The starting design was a minibinder of 71 residues, folded into three helices and set against a methyltransferase domain-containing protein from Planctomycetota.

Target sequence: MIQFLSIAFRNMKTVGTICPSSPMLARSLAAAAIESTSPKRILEVGPGTGPVTKEILKCLGPDDVLDIVELSSEFCRDLDSKILTPWRTRGKPGQVTLHNAAIQDVQLEMSSYDCVICGLPFNNFEIDLVETIMRRLLDLLRPGGELSFFCYFGAKTMKSTVLDGPGRDNLRAIARLERELHLAHSGSRHVVLANIPPAEVRRLQKP

Starting binder sequence: NSKELAEVSKIMADFLRNVNDDMVDLLIPDKPIDVEAVSNKHAKDARKKLKKYLSKEEIEEVVKILREMVQ

Modelled complex:
């Protein structure tokens, strides 16, 4: 293990800046959906290139529903052509709907989702938007449902986000909000060591 | 042996979490974060716990990797 970690870390420094999200991060983010029993309703927000989407689709049965919300029309086009259409042509069960919209603007049924999985990089957002999004995601969960989201660790990640005083205040405000929600929702935290940069998946349970 | 690997992985994960939590708590206006001081504090704790599973040489290699991860 230690030899593998040393080699992996040295290769990361040789290759350069940033590797894509690992399959381990994607699987960890999707864990709440994988663990839910059918029939289930799942919301995924900010899938990007779809590594988490792929993990969710593996556990999606005929009575399940997946709603995907993605702001970028380019990512939506790629998701549809590269992931969703091939998945449908393989005769995979379940209902999947892709919404090209901002999560704060899309019309979705309140208190209806068993699981919400959020791939949005909240530390890059303004605190007011983070709070709007997180409270909306919690409102979309049924009682007992779970919100899964993540953050990246490390001083370099923090410095790229908080270059000045207002940026530091914003990151502190985001961290305070996440801590408050963690305490209020019996939160759990899981570090993904094999991710570059290191990341933590957090899960909140709606009362 | 896989049980020992799980324990070592948990110690490494706790280091990363604790350093990051401390850095977030130290985001004070007009004060830089002393990443080395935070890292040293938690490296001491990690070394202590790793002694149960790893040799002294292996511990220093792991701690070096962990320090680089939080930079």
């Amino acid at each position: 293990m230690i030899q593998f970690l040393s080699i992996a870390f040295r290769n990361m420094k040789t290759v350069g800046t940033i590797c894509p999200s690992s399959p381990m991060l994607a699987r960890s983010l999707a864990a709440a959906a994988i663990e839910s029993t059918s029939p289930k309703r799942i919301l995924e927000v900010g899938p990007g290139t779809g590594p988490v989407t792929k993990e969710i689709l593996k556990c999606l049965g005929p009575d399940d529903v997946l709603d995907i919300v993605e702001l970028s029309s380019e990512f939506c086009r790629d998701l549809d052509s590269k992931i969703l259409t091939p998945w449908r042509t393989r005769g995979k069960p379940g209902q999947v709907t892709l919404h090209n919209a901002a999560i704060q603007d899309v019309q979705l049924e309140m208190s209806s989702y068993d699981c919400v999985i959020c791939g949005l990089p909240f530390n890059n957002f303004e605190i007011d938007l983070v709070e709007t999004i997180m409270r909306r995601l919690l409102d979309l969960l049924r009682p007992g449902g779970e919100l899964s989201f993540f953050c990246y660790f490390g001083a370099k990640t923090m410095k790229s986000t908080v270059l000045d005083g207002p940026g530091r205040d914003n990151l502190r405000a985001i961290a305070r909000l996440e801590r408050e929600l963690h305490l209020a929702h019996s939160g759990s935290r899981h570090v993904v060591l094999a991710n570059i940069p290191p990341a933590e998946v957090r899960r909140l349970q709606k009362p | 042996n896989s049980k020992e690997l799980a324990e070592v992985s948990k110690i490494m994960a706790d280091f990363l979490r604790n350093v990051n939590d401390d850095m977030v708590d130290l985001l004070i206006p007009d004060k830089p974060i002393d990443v080395e001081a935070v890292s040293n504090k938690h490296a001491k704790d990690a070394r202590k716990k790793l002694k149960k599973y790893l040799s002294k040489e292996e511990i220093e290699e792991v701690v070096k990797i962990l320090r680089e991860m939080v930079q």

Every structure and outcome described here was a model prediction, and experiments might show different effects on binding.

The binder's first helix supplied much of the interface. Its Met12, Ala13 and Leu16 covered a nonpolar target patch that included Phe153, Val191, Leu193 and Pro198. Further along, its Arg17, Asp21 and Asp25 formed salt bridges with target Glu200, Arg189 and Arg179, respectively. The third helix lay against the target's N-terminal region, from Ile2 to Phe9, while the second contributed little. Each variant was made from the incumbent, the best design up to that point, and compared with it.

## Variant 1: Leu27 and the third helix

L27N, I65L and E68K together were inferior to the starting design by the score, and no reliable pose emerged. Binder Leu27 had rested against target Leu171 and Arg172, Ile65 against target Leu5 and Ser6, and Glu68 against target Phe9. A polar asparagine may have been a poor partner for the carbon atoms around position 27, though any of the changes could have been responsible.

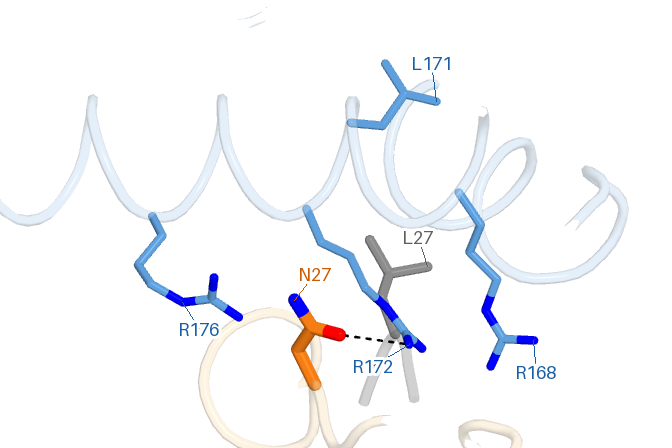
L27N near target Arg168, Leu171 and Arg172, with the old side chain gray, the new one orange and the target's residues blue. Throughout, dashed lines are the polar contacts of just the one model drawn; some don't hold up in repeat predictions, and the text doesn't count them.

## Variant 2: Branched side chains

The combination of V8L, L16T and L27V proved greatly inferior by the score. Its placement was uncertain, leaving only the old contacts to interpret. Binder Val8 had touched target Met1, and Leu16 had spanned target Phe153, Leu193 and Pro198. Threonine and valine are shorter than leucine and less suited to a helix, so positions 16 and 27 may have lost both reach and stability.

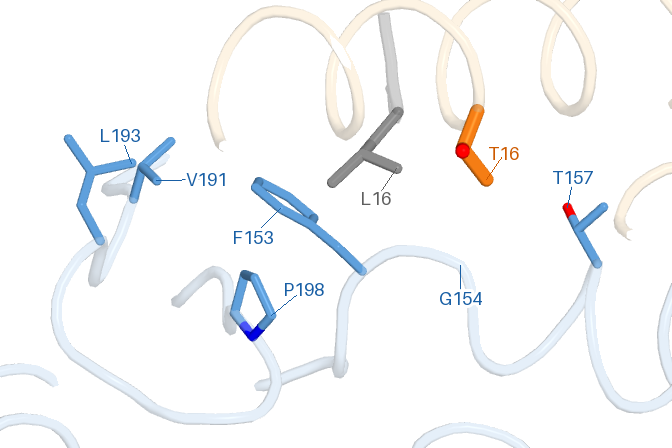
L16T among target Phe153, Val191, Leu193 and Pro198.

## Variant 3: Two aspartates

With D21W and D25E, the design was inferior by the score and lacked a dependable pose. The binder's two aspartates had paired with target Arg189 and Arg179. Tryptophan removed one negative charge and added bulk, while glutamate kept the other on a longer side chain. Losing the Arg189 bridge was a plausible cost.

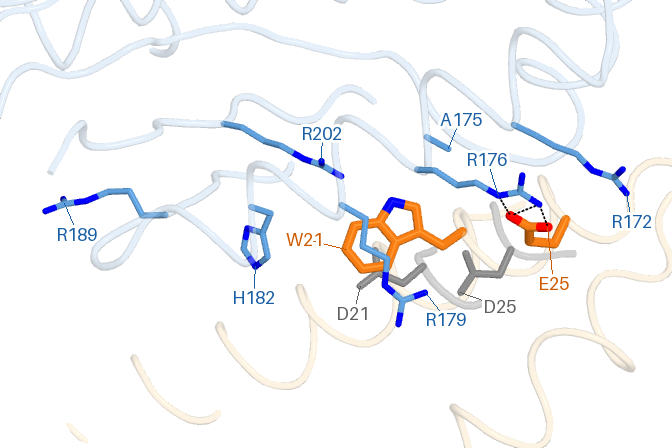
D21W and D25E with target Arg179, His182 and Arg189.

## Variant 4: Exchanging polarity

D25L and I65N also gave an inferior design by the score, again without a trustworthy pose. Leucine could not replace the salt bridge from binder Asp25 to target Arg179, and asparagine offered less nonpolar surface to target Leu5 than Ile65 had. Either mismatch might have mattered. The starting design remained the incumbent.

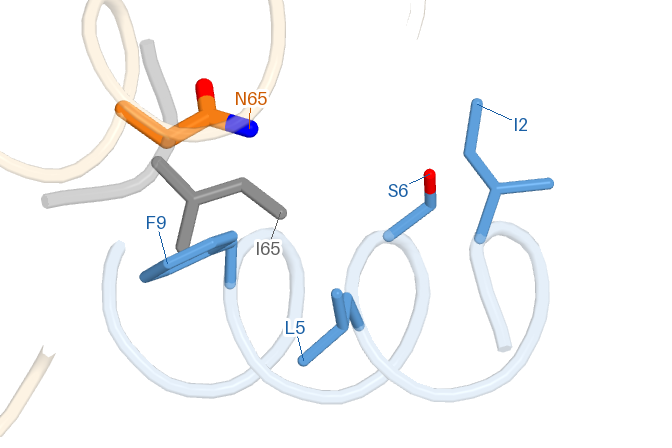
I65N beside target Leu5, Ser6 and Phe9.

## Variant 5: Positions 17 and 69

R17L and M69F made a design that was far superior by the score. Binder Arg17 had bridged to target Glu200, but had also held its positive charge close to target Arg189. Leu17 removed that repulsion and packed against target Phe153, Val191 and Glu200. Binder Phe69 kept methionine's contacts with target Phe9 and Pro198 and added Pro197.

The pose shifted, and the backbone of binder Ile28 gained a hydrogen bond to target Arg172. Better nonpolar packing apparently outweighed the lost salt bridge, although the two changes could not be credited separately. Both were carried forward.

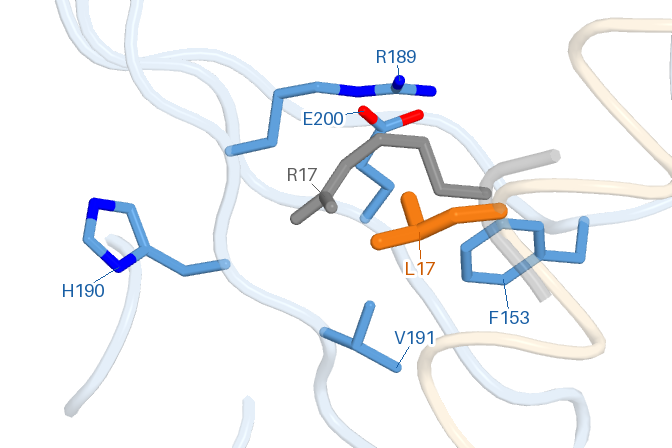
R17L surrounded by target Phe153, Arg189, Val191 and Glu200.

## Variant 6: Near the target's first helix

By the score, S9A, M12L and I65L were inferior to the new incumbent. Binder Ala9 only grazed target Leu193, as serine had. Leu12 retained target Phe9 and gained Leu5, but lost Leu193, while Leu65 moved from target Phe9 to Ser6 and Arg10. Methionine's longer, flexible chain may have spanned this surface better.

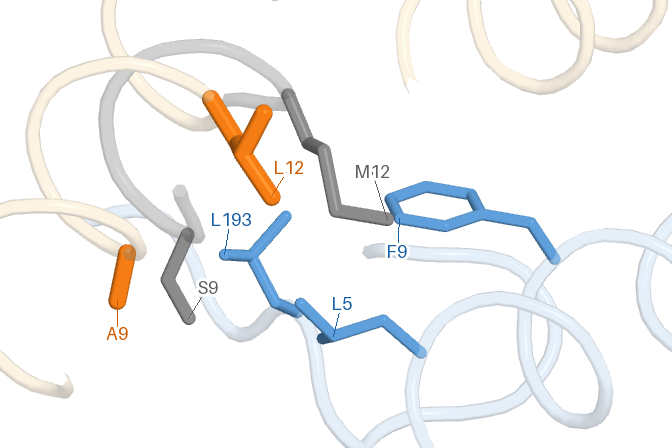
M12L and S9A with target Leu5, Phe9 and Leu193.

## Variant 7: The first helix and its loop

A variant carrying L5I, S9A, M23L and D30G was much inferior by the score and could not be placed with confidence. Binder Leu5 had contacted the target's own Leu5, and Met23 target Thr157. Binder Asp30 had formed a salt bridge with target Arg168, despite lying near target Asp169. Glycine erased that charge and probably loosened the loop, one possible cause among several.

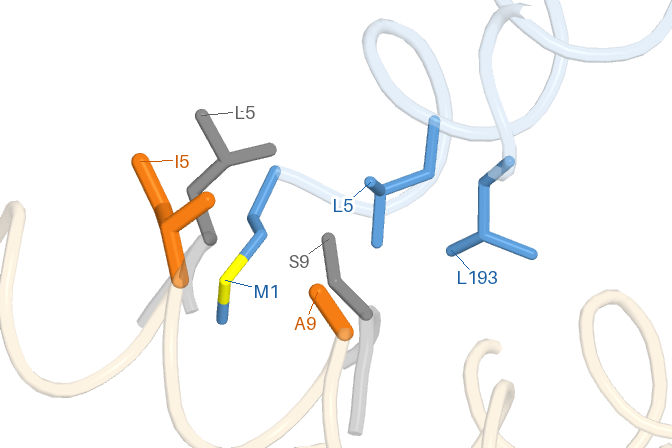
L5I and S9A near target Met1, Leu5 and Leu193.

## Variant 8: Methionine at position 69

S9Q, E58D and F69M left the design inferior by the score, and by a wide margin. Binder Gln9 and Asp58 made fuller contact with target Leu193 and Ile2, respectively. However, Met69 lay against target Met12 and Pro198, giving up Phe9 and Pro197. Far away, binder Ile28 lost its hydrogen bond to target Arg172 and its packing on Ala175 and Arg179. The phenyl ring may have helped seat the whole binder, but this reversal was not tested alone.

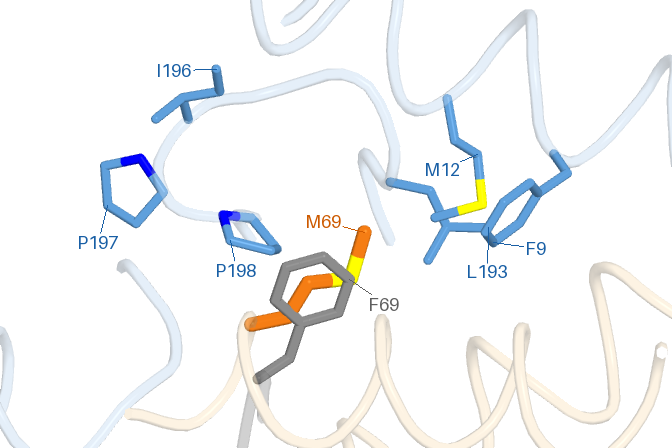
F69M among target Phe9, Met12, Pro197 and Pro198.

## Variant 9: Four related side chains

L16M, I28L, D30N and F69Y produced a markedly inferior result by the score, with no credible pose. Although chemically modest, all four altered established contacts. Binder Leu16 and Phe69 had shared target Pro198, and Ile28 had fitted against target Ala175, Arg176 and Arg179. Asparagine removed the charge facing target Arg168, and tyrosine added a hydroxyl at a largely nonpolar site. Several small mismatches may have accumulated.

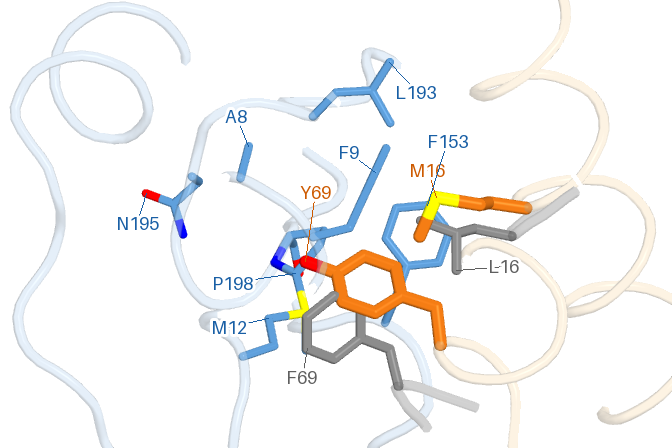
F69Y and L16M with target Phe9, Phe153, Leu193 and Pro198.

## Variant 10: Moving charges

The design with S9E, E57K and E68G was superior by the score and became the incumbent. Binder Glu9 packed against target Leu193, presumably through the carbon portion of its longer side chain. Positions 57 and 68 had no lasting target contact before or after. The new packing might have helped, but Gln9 had made the same contact in an inferior variant, so the contacts did not fully explain the gain.

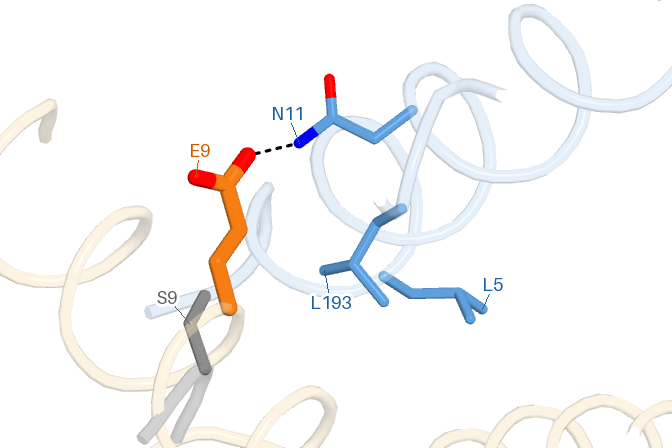
S9E with target Leu5, Asn11 and Leu193.

## Variant 11: Positions 4 and 58

Pairing E4K with E58D was far inferior by the score. Binder Lys4 lost the contact that glutamate had made with target Met1, while Asp58 settled against target Ile2. Once again, binder Ile28 let go of target Arg172, Ala175 and Arg179. That distant loss may have mattered, though the local contacts did not reveal its cause.

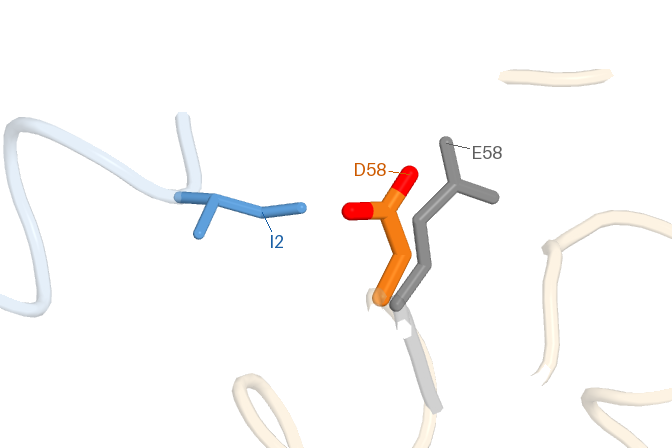
E58D near target Ile2, with the old binder superimposed on the new pose.

## Variant 12: Position 20, the second helix and the tail

N20S, S39L, V70M and Q71N yielded a superior design by the score, and all four were retained. Binder Ser20 kept asparagine's contact with target Phe153. Met70 reached target Phe153 and Gly154, where valine had made no steady contact. Binder Leu39 and Asn71 stayed off the target, and Leu27 lost contact with target Lys156. The added packing was one candidate explanation; another was that leucine, a good helix former, steadied the second helix.

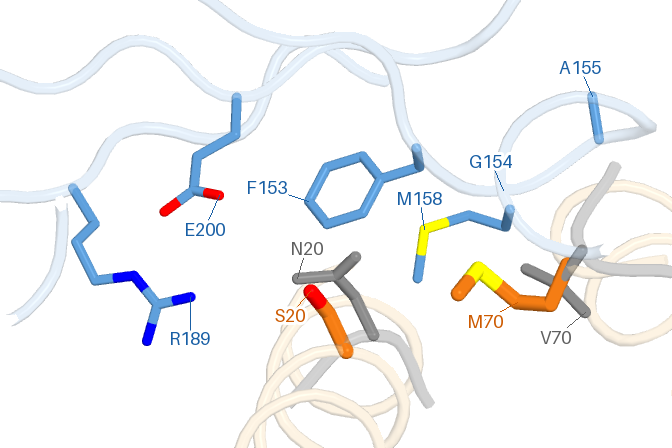
N20S and V70M near target Phe153, Gly154 and Met158.

## Variant 13: Larger rings

L16Y, D21A, Y53W and F69W were heavily inferior by the score, and the pose was unresolved. Binder Leu16 and Phe69 had both abutted target Pro198, where larger rings may have caused crowding. Alanine also removed the bridge from binder Asp21 to target Arg189. Binder Tyr53 had been away from the interface.

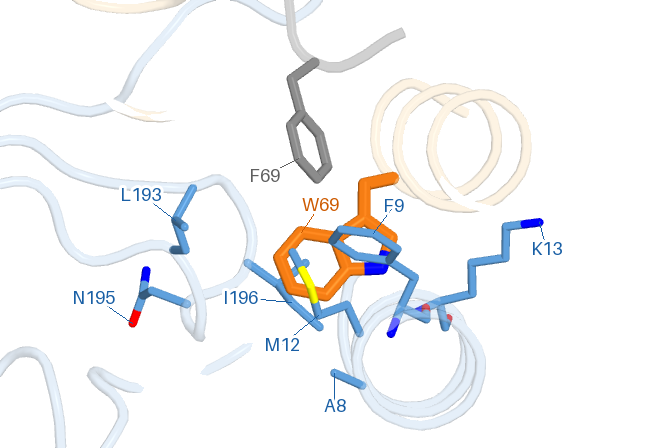
F69W near target Phe9, Met12 and Leu193, with the variant superimposed on the earlier design's pose.

## Variant 14: The loop and position 61

For D30R, I33F and E61I, the outcome was strongly inferior by the score. None of the new side chains held a target contact. Binder Arg30 replaced the partner of target Arg168 with a like charge, Phe33 lost a faint contact with that arginine, and Ile61 could not reproduce glutamate's hydrogen bond to target Ser6. Binder Ile28 also lost target Arg172 and Ala175. Electrostatic repulsion probably contributed.

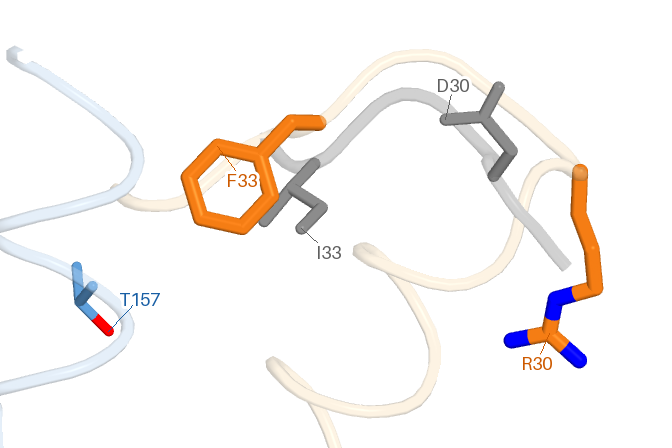
D30R and I33F with target Thr157, the old binder overlaid on the new pose.

## Variant 15: Small substitutions

V24T, E58D and I65V were about level with the incumbent by the score and were not kept. Binder Thr24, like valine, only brushed target Ala175 and Arg179. Asp58 made no steady contact, and Val65 exchanged target Phe9 for Leu5 and Ser6. These positions seemed to allow some latitude, which argued against blaming E58D alone for earlier losses.

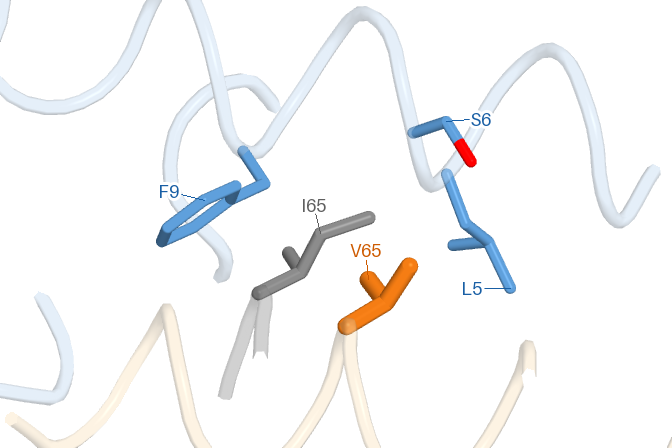
I65V beside target Leu5, Ser6 and Phe9.

## Variant 16: Along the third helix

E58D returned alongside V62I, in a design inferior by the score. Both new binder side chains packed against target Ile2, but the pose shifted. Binder Leu16 and Phe69 lost target Pro198, and Met70 lost Gly154. Contacts gained here and elsewhere apparently failed to compensate for the disturbed central patch.

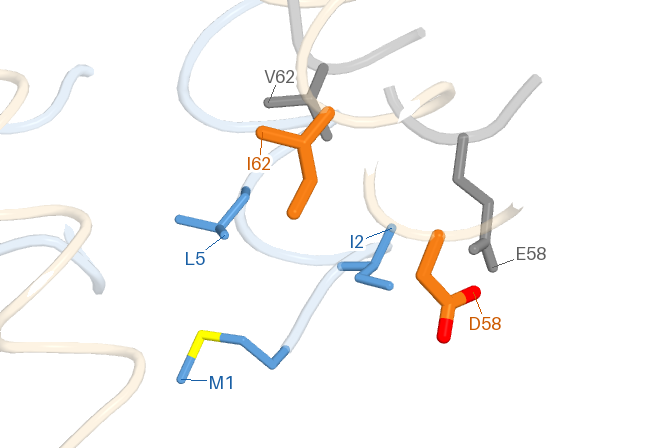
E58D and V62I with target Met1, Ile2 and Leu5.

## Variant 17: Both ends of the first helix

Combining L5I, D25K and L27V was sharply inferior by the score. Binder Ile5 preserved the contact with target Phe4. Lys25, however, put a positive charge beside target Arg179 in place of a salt bridge. The shorter Val27 kept target Arg172 but lost Arg168 and Leu171, and neighboring Ile28 lost several contacts. Repulsion and reduced packing likely acted together.

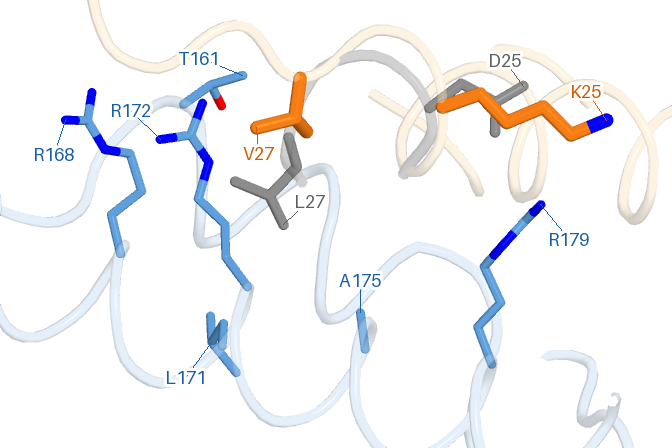
L27V and D25K facing target Arg168, Leu171, Arg172 and Arg179.

## Variant 18: The C-terminus

Restoring the original tail with M70V and N71Q left the design essentially unchanged by the score, so the incumbent stayed. Binder Val70 lost target Phe153 and only skimmed Gly154 and Thr157, while Gln71 lightly touched Met158. Methionine's packing therefore seemed dispensable, suggesting that the gain in variant 12 owed more to N20S, S39L or both.

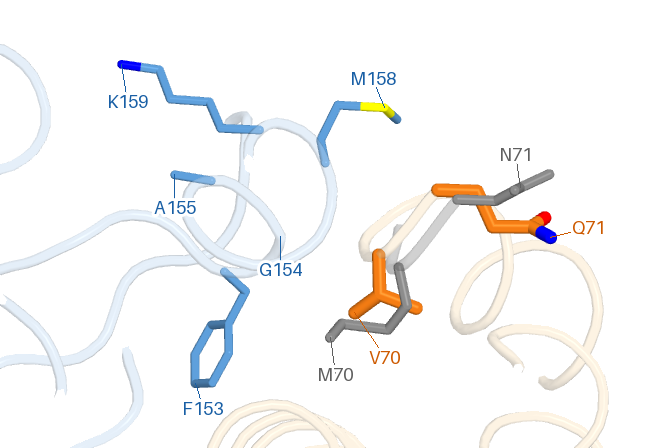
M70V and N71Q near target Phe153, Gly154 and Met158.

## The design and its target

Variant 12 was the best overall, far superior to the start by the score and with a confidently predicted interface. It carried S9E, R17L, N20S, S39L, E57K, E68G, M69F, V70M and Q71N.

Final binder sequence: NSKELAEVEKIMADFLLNVSDDMVDLLIPDKPIDVEAVLNKHAKDARKKLKKYLSKKEIEEVVKILRGFMN

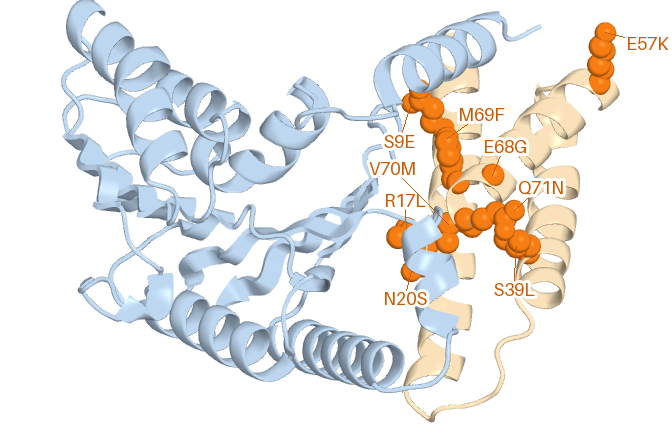
The final complex, with the target pale blue, the binder pale orange and side chains that differ from the start as orange spheres.

The predictions favored a closely fitted nonpolar center, with binder Met12, Ala13, Leu16, Leu17 and Phe69 covering target Phe153, Val191, Leu193 and Pro198. Beside it, they favored acidic side chains at binder positions 21, 25 and 30, facing target Arg189, Arg179 and Arg168. Binder Leu27 and Ile28 supplied nonpolar packing along the target's arginine-rich helix, and Ile28's backbone hydrogen bonds to Arg172 and Arg176 completed that grip. Positions 24, 65, 70 and 71 appeared more forgiving.

Because changes always came in groups, these preferences remained inferences. The predictions argued against positive charges beside the target's arginines, shorter side chains at binder positions 16 and 27, larger rings at 16 and 69, and peripheral contacts gained at the expense of target Pro198 or the hold of binder Ile28.